Q: The target is histidine triad nucleotide binding protein: MRNTPNPCPFCAKIEDGTAEYVPVYNAVHFVPLNPVTEGHRLFVPDWHARHPNATATSEAMGAAVRWAASHLPDDAEYNLITSNGAAATQTVEHLHVHLVPRRPGDGLLLPWGGPR

The starting antibody Fv, numbered sequentially along its heavy (HC) and light (LC) chains, is: VH: EVQLVESGGGLVQPGGSLRLSCAASGFLFDQNPMNWVRQAPGKGLEWVGEIASEFDSYTTHYAESVKGRFTISRDDSKNSLYLQMNSLKTEDTAVYYCARGVRKSTGGGVYYTPGNPWGQGTTVTVSS VL: DIVMTQTPLSLSVTPGQPASISCKSSQSLLLSDGKNALNWVLQKPGQSPQRLIYEASTRSSGVPDRFSGSGSGTDFTLKISRVEAEDVGVYYCMQAYSLPTFGQGTKLEIK

This is the structural model for those sequences.
Amino acid sequence: MRNTPNPCPFCAKIEDGTAEYVPVYNAVHFVPLNPVTEGHRLFVPDWHARHPNATATSEAMGAAVRWAASHLPDDAEYNLITSNGAAATQTVEHLHVHLVPRRPGDGLLLPWGGPR
Amino acid sequence: EVQLVESGGGLVQPGGSLRLSCAASGFLFDQNPMNWVRQAPGKGLEWVGEIASEFDSYTTHYAESVKGRFTISRDDSKNSLYLQMNSLKTEDTAVYYCARGVRKSTGGGVYYTPGNPWGQGTTVTVSS
Amino acid sequence: DIVMTQTPLSLSVTPGQPASISCKSSQSLLLSDGKNALNWVLQKPGQSPQRLIYEASTRSSGVPDRFSGSGSGTDFTLKISRVEAEDVGVYYCMQAYSLPTFGQGTKLEIK
Repeated sequence: MRNTPNPCPFCAKIEDGTAEYVPVYNAVHFVPLNPVTEGHRLFVPDWHARHPNATATSEAMGAAVRWAASHLPDDAEYNLITSNGAAATQTVEHLHVHLVPRRPGDGLLLPWGGPR
Repeated sequence: EVQLVESGGGLVQPGGSLRLSCAASGFLFDQNPMNWVRQAPGKGLEWVGEIASEFDSYTTHYAESVKGRFTISRDDSKNSLYLQMNSLKTEDTAVYYCARGVRKSTGGGVYYTPGNPWGQGTTVTVSS
Repeated sequence: DIVMTQTPLSLSVTPGQPASISCKSSQSLLLSDGKNALNWVLQKPGQSPQRLIYEASTRSSGVPDRFSGSGSGTDFTLKISRVEAEDVGVYYCMQAYSLPTFGQGTKLEIK
């Protein structure tokens, strides 16, 4: 048993009342501290879940899809990304899905894209 | 600044009614459950009840001591929480606090817990 | 209803000394995700309550790190490593496993 301060910045958003729920899902959303594109949002389960977790992933991914359908234009282009583990560049243990809006020439790389 | 301010307390006779209000600011009121907690003079804290946000269909729960007599409601357009108290008894005499709640999933269920902030309280006195 | 029992009910501490408050619940507060639905709430003299600790061991925002919570299941402890004058007040444990209930409170005083 360890006496630790609140270790999770996403849990903190839930606890301070500033995270907004997506209807139907046990998940909240907010703008990340350092967004990589305009409109970048995080979708997280409202409990401290870690990968792998099918239920938590379903809540967060479903929330992202539903939110995008309700708030983005029909022709919006974006990635939905969730990363499991350090090799996949995960740095926050609280399971989360990135919604990353994309535009031509935005310079963001994907694992299969190589130099373009 | 995150703030909760109660109002509507006063002196009322047993059997009477009173309506308390709680004005919220500085957080997403419509996204959070809310609580009423009371403290009788010289006594400890007693949870009175809760109301969920629209996300959980405004579901309410009450302590057995007030069930059937008290009704919690909210108006998200006014960032306001209410407590309607009917059939008041002398044992309802207390300072009444509103408190912001937190909704949490456990992966197998959902629970609510009072969090921060709490208001400054409003005094209800039920006396002949 | 889950009954919460605090000991001691009163505590008098010299400034700079540690303090420890025990809380026992009549049933387990352990949730399915391994967290405990146990809060510590402080009411300073003449002030409204504030939550210090949630999920047994996590400090609320702005709470100094001299406050720590521990325990699981039915037995929980709040510790203050070095009591300061501003720590005076009544400390309550509160369960949120079911409809919330509070312990009787522990009054902390400076001697």

A: All structures and binding changes here are predicted, not measured.

Q: The first candidate changes HC asparagine 32 to proline. The asparagine hydrogen-bonds to the backbone of target Gly17. Is the binder predicted to attach better?

A: No, less well. Proline cannot be placed with confidence, but it cannot donate that hydrogen bond and may distort the loop.

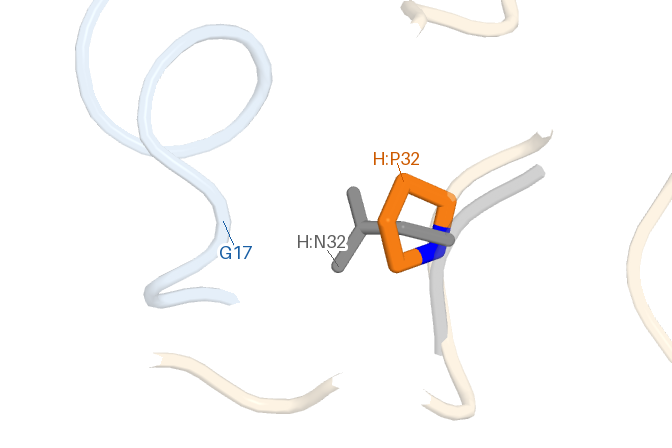
HC asparagine 32 to proline, with the old side chain gray, the new one orange and target Gly17 blue. Dashes in these pictures mark polar contacts in a single prediction; the text counts only contacts that most of the models share.

Q: HC Leu28 rests against target Thr18 and shares a backbone hydrogen bond with Gly17. Does leucine 28 to glutamine bind less well than the reference, our best design so far?

A: Yes, it is predicted to. Its modelled position is uncertain, though a polar side chain may be a poor substitute for leucine's packing.

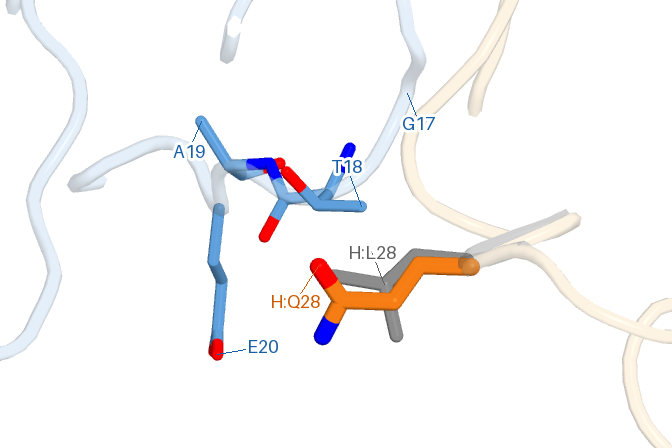
HC leucine 28 to glutamine, near target Gly17, Thr18 and Ala19.

Q: LC Asp33 has no consistent target contact. Does aspartate 33 to asparagine give better affinity?

A: Yes, better predicted affinity, making this the reference. Asn33 grazes target Trp47, while HC Lys104 stops packing against target Glu15 and HC Ser105 loses a hydrogen bond to target Asp46. These contacts hardly explain the gain; removing a negative charge may suit this acidic surface.

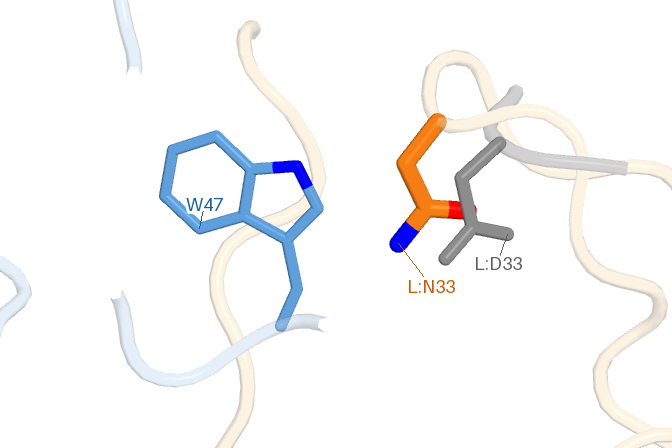
LC aspartate 33 to asparagine, near target Trp47.

Q: HC Phe55 lies against target Tyr21, Pro23 and Tyr25. Does phenylalanine 55 to arginine raise, lower or preserve binding?

A: It lowers predicted binding. Arginine keeps the Tyr21 contact and hydrogen-bonds to the Tyr25 backbone, but leaves Pro23. Placing a charge against this fairly nonpolar patch may cost more than the bond repays.

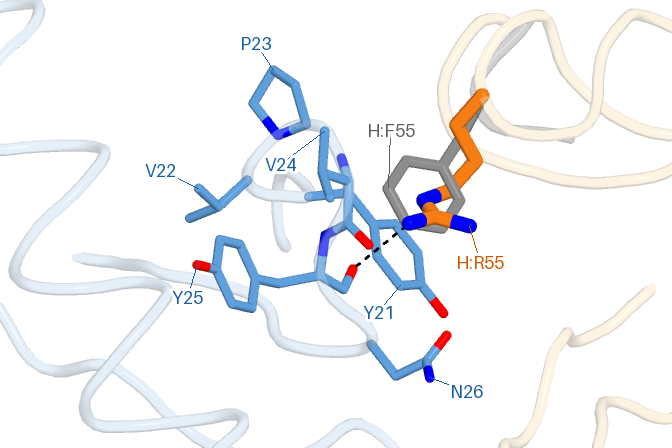
HC phenylalanine 55 to arginine, near target Tyr21, Pro23 and Tyr25.

Q: HC Arg100 hydrogen-bonds to the backbone of target Glu15 and touches Asp16. How does arginine 100 to lysine affect the bound state?

A: The modelled bound state is stabilised, and the replacement is kept. Lysine retains both contacts, while HC Leu28 and Asn32 gain packing against target Ala19 and Gly17, respectively. A smaller charged tip may let that neighbouring loop settle closer.

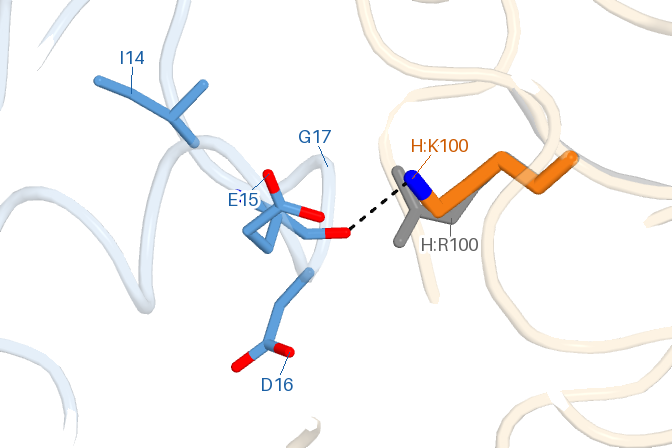
HC arginine 100 to lysine, near target Glu15 and Asp16.

Q: HC Ser105 touches target Asn26 and Trp47, and its backbone bonds to Asp46. LC Lys35 just brushes target His48. Together, do HC serine 105 to phenylalanine and LC lysine 35 to tyrosine strengthen or weaken binding?

A: They are predicted to strengthen it, and both enter the reference. Phe105 keeps serine's contacts, while Tyr35 lies against His48 and hydrogen-bonds to its backbone. HC Lys104 now reaches target Trp47, and LC Arg59 bonds to the backbone of target Thr4. The rings probably fill out the interface, though this candidate cannot separate their contributions.

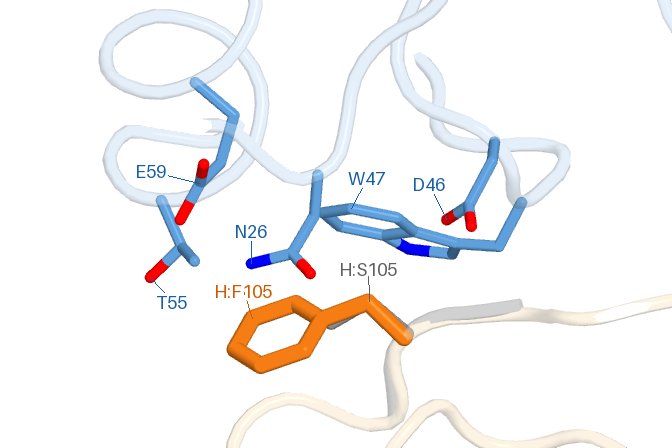
HC serine 105 to phenylalanine, near target Asn26, Asp46 and Trp47.

Q: HC Lys104 forms a salt bridge with target Glu15 and lies against Asp46 and Trp47. After lysine 104 to tyrosine, is the binder expected to attach better?

A: No, far less well. Tyrosine keeps only the Trp47 contact, and LC Thr58 and Arg59 lose contacts with target Pro7 and Thr4. The missing salt bridge is a likely cause, perhaps compounded by the ring's bulk.

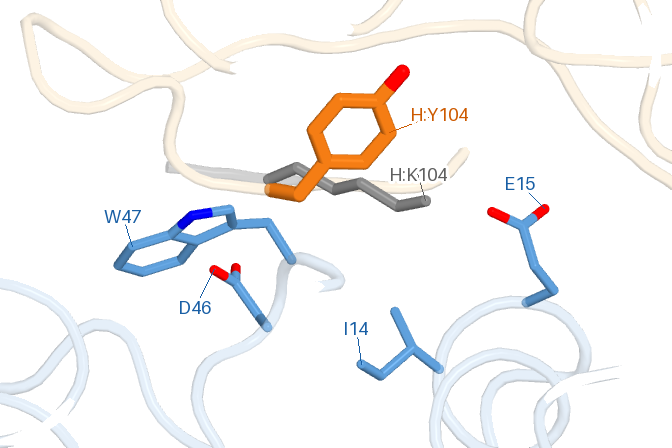
HC lysine 104 to tyrosine, near target Glu15, Asp46 and Trp47.

Q: In the reference, HC Phe55 now touches target Tyr21 and Pro23. Does phenylalanine 55 to serine bind less well?

A: No, about as well in the prediction, and the reference stays. Serine makes no lasting target contact, so the ring appears dispensable. That suggests arginine's penalty comes from what it introduces, such as charge, more than from lost packing.

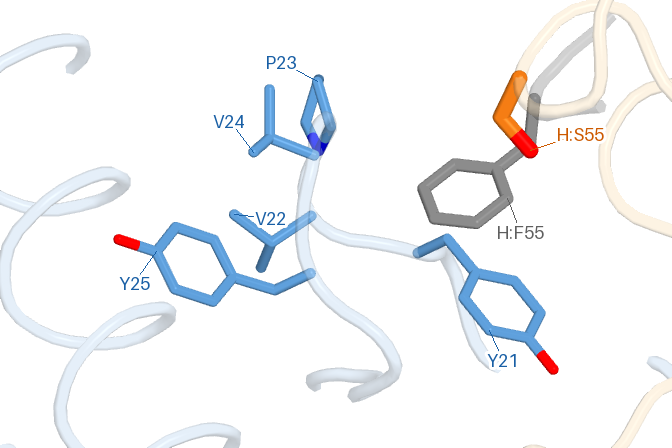
HC phenylalanine 55 to serine, near target Tyr21 and Pro23.

Q: LC Tyr35 sits against target His48 and bonds to its backbone. Does tyrosine 35 to histidine give better affinity?

A: No, predicted affinity is about equal, so tyrosine stays. Histidine makes both contacts, although LC Arg59 loses its bond to target Thr4. Either ring seems able to combine packing with hydrogen bonding here.

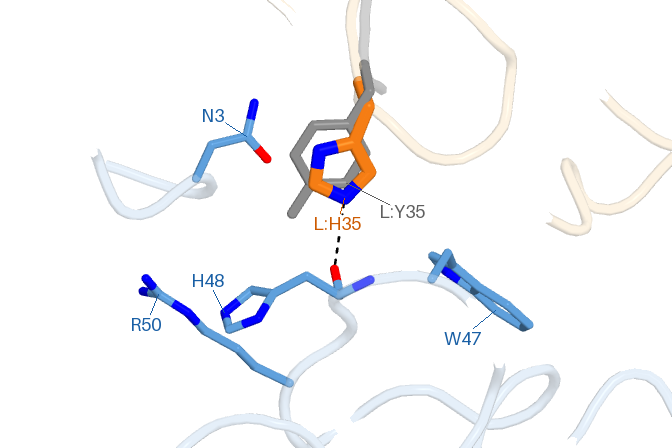
LC tyrosine 35 to histidine, near target Trp47 and His48.

Q: HC Phe105 packs against target Asn26 and Trp47, with its backbone bonded to Asp46. Does phenylalanine 105 to isoleucine raise, lower or preserve binding?

A: It lowers predicted binding sharply. There is no reliable placement for isoleucine, so the cause is uncertain. A side chain that branches beside the backbone may fit poorly where a flat ring lies.

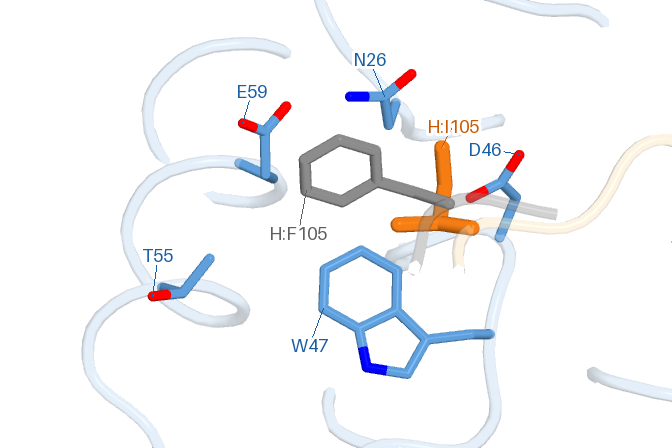
HC phenylalanine 105 to isoleucine, near target Asn26, Asp46 and Trp47.

Q: Another candidate pairs HC phenylalanine 55 to tryptophan with HC phenylalanine 105 to arginine. The first ring touches target Tyr21 and Pro23, the second Asn26 and Trp47. What happens to the bound state?

A: It is greatly destabilised in the model, and neither new residue has a dependable position. Extra bulk at 55 or a charge replacing the ring at 105 could be responsible.

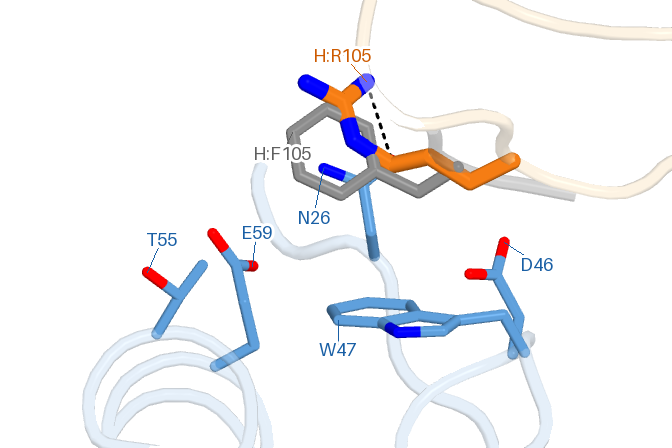
HC phenylalanine 105 to arginine, near target Asn26, Asp46 and Trp47.

Q: At that same contact with target Asn26, Asp46 and Trp47, does HC phenylalanine 105 to leucine strengthen or weaken binding?

A: It is predicted to weaken it greatly. Leucine keeps those contacts, but LC Asn33, Tyr35 and Thr58 lose their packing against target Trp47, His48 and Pro7, respectively. Hydrophobicity alone seems insufficient; the ring's shape may help seat the light chain.

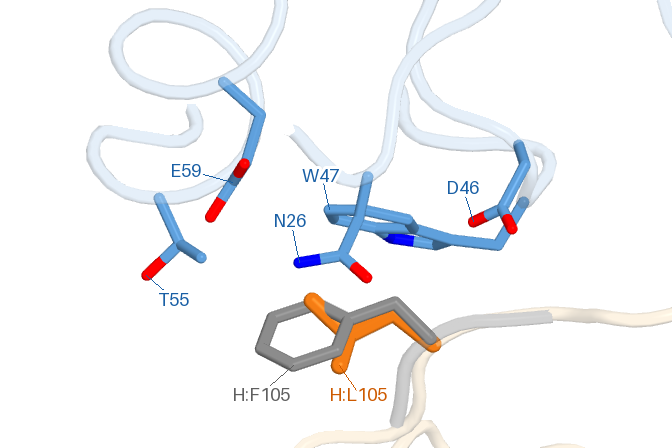
HC phenylalanine 105 to leucine, near target Asn26, Asp46 and Trp47.

Q: Target Glu15 pairs with HC Lys104 and rests against LC framework residue Tyr54. With HC lysine 104 to serine and LC tyrosine 54 to valine, does the binder attach better?

A: No, it is predicted to attach far less well. Ser104 still touches target Asp46 and Trp47 but forms no salt bridge, and Val54 has no stable target contact. LC Asn33 and Tyr35 also lose packing. A looser hold on Glu15 probably matters, though neither replacement can be singled out.

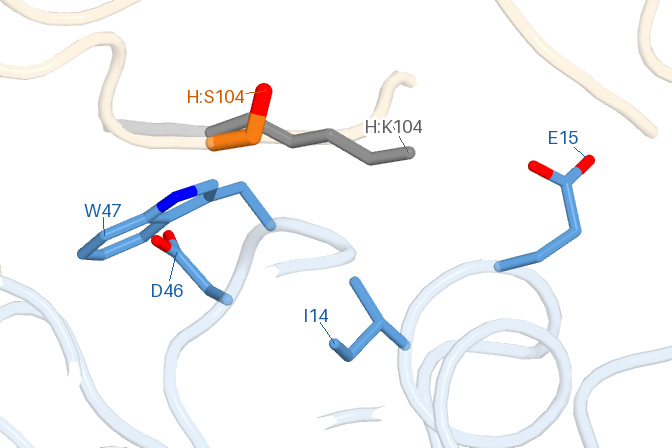
HC lysine 104 to serine, near target Glu15, Asp46 and Trp47.

Q: HC lysine 104 to glycine and HC phenylalanine 105 to tyrosine alter the partner of target Glu15 and the ring against Asn26 and Trp47. Does this candidate bind less well?

A: Yes, far less well by prediction. Tyr105 keeps phenylalanine's contacts, whereas Gly104 only skims target Asp46. Losing the salt bridge again fits the result, but glycine's flexibility or tyrosine's hydroxyl could contribute.

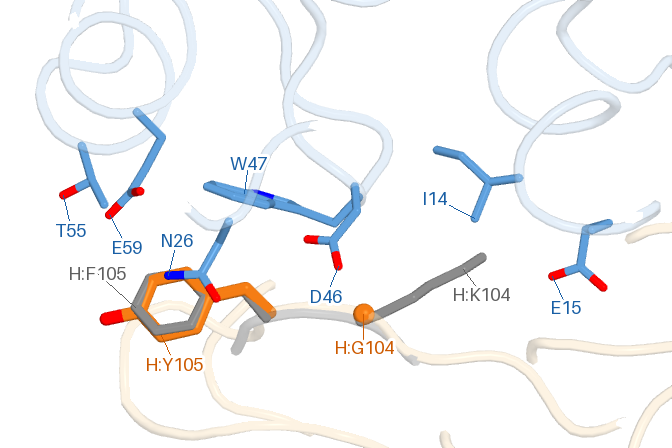
HC lysine 104 to glycine and phenylalanine 105 to tyrosine, near target Glu15, Asn26, Asp46 and Trp47.

Q: HC Phe105 meets target Asn26 and Trp47, and LC Tyr35 holds target His48. Do HC phenylalanine 105 to serine and LC tyrosine 35 to arginine together give better affinity?

A: No, poorer predicted affinity. Serine retains the local contacts, but arginine scarcely reaches His48, and HC Lys104 and LC Asn33 lose their packing against Trp47. Removing both rings probably loosens this patch.

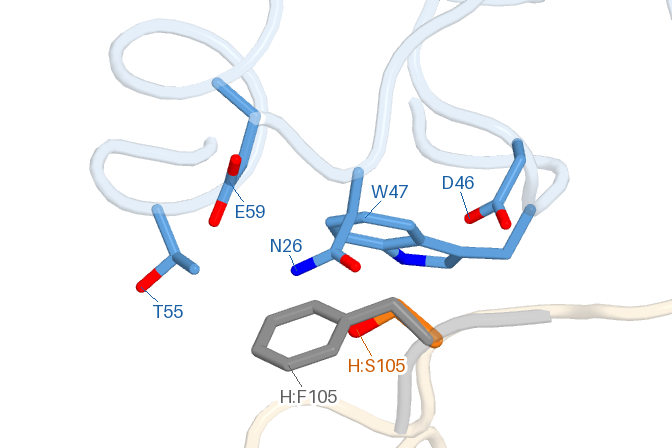
HC phenylalanine 105 to serine, near target Asn26, Asp46 and Trp47.

Q: Which design is best overall?

A: The one combining HC arginine 100 to lysine, HC serine 105 to phenylalanine, LC aspartate 33 to asparagine and LC lysine 35 to tyrosine. It is predicted to bind far better than the start, with a confidently modelled interface.

Its sequence is: VH: EVQLVESGGGLVQPGGSLRLSCAASGFLFDQNPMNWVRQAPGKGLEWVGEIASEFDSYTTHYAESVKGRFTISRDDSKNSLYLQMNSLKTEDTAVYYCAKGVRKFTGGGVYYTPGNPWGQGTTVTVSS VL: DIVMTQTPLSLSVTPGQPASISCKSSQSLLLSNGYNALNWVLQKPGQSPQRLIYEASTRSSGVPDRFSGSGSGTDFTLKISRVEAEDVGVYYCMQAYSLPTFGQGTKLEIK

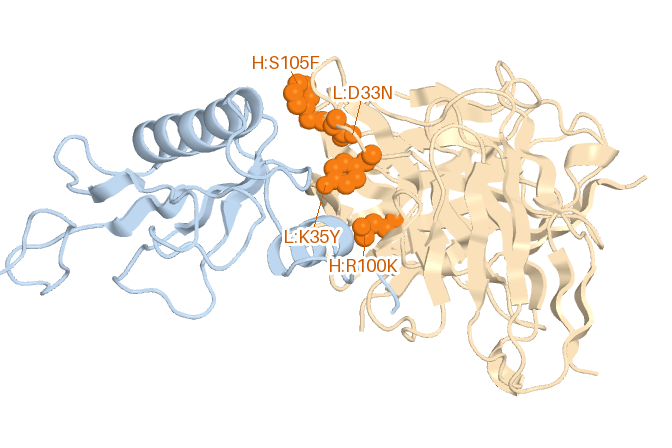
The final complex, with the target pale blue, the binder pale orange and side chains that differ from the start as orange spheres.

Q: What does this target want from a binder?

A: The predictions favor positive charges facing its acidic residues. HC Lys104 and LC Arg51 pair with target Glu15, and HC Arg103 with target Asp46, although neither arginine is tested. Lysine is preferred to arginine at HC 100.

Around target Trp47 and His48, they favor phenylalanine at HC 105, neutral asparagine over aspartate at LC 33, and a hydrogen-bonding ring, tyrosine or histidine, at LC 35. They also favor keeping HC Leu28 and Asn32 beside target Gly17, while HC 55 accepts serine but fares worse with arginine. Above all, they argue against giving up the lysine at HC 104 or exchanging the ring at HC 105 for a branched aliphatic side chain.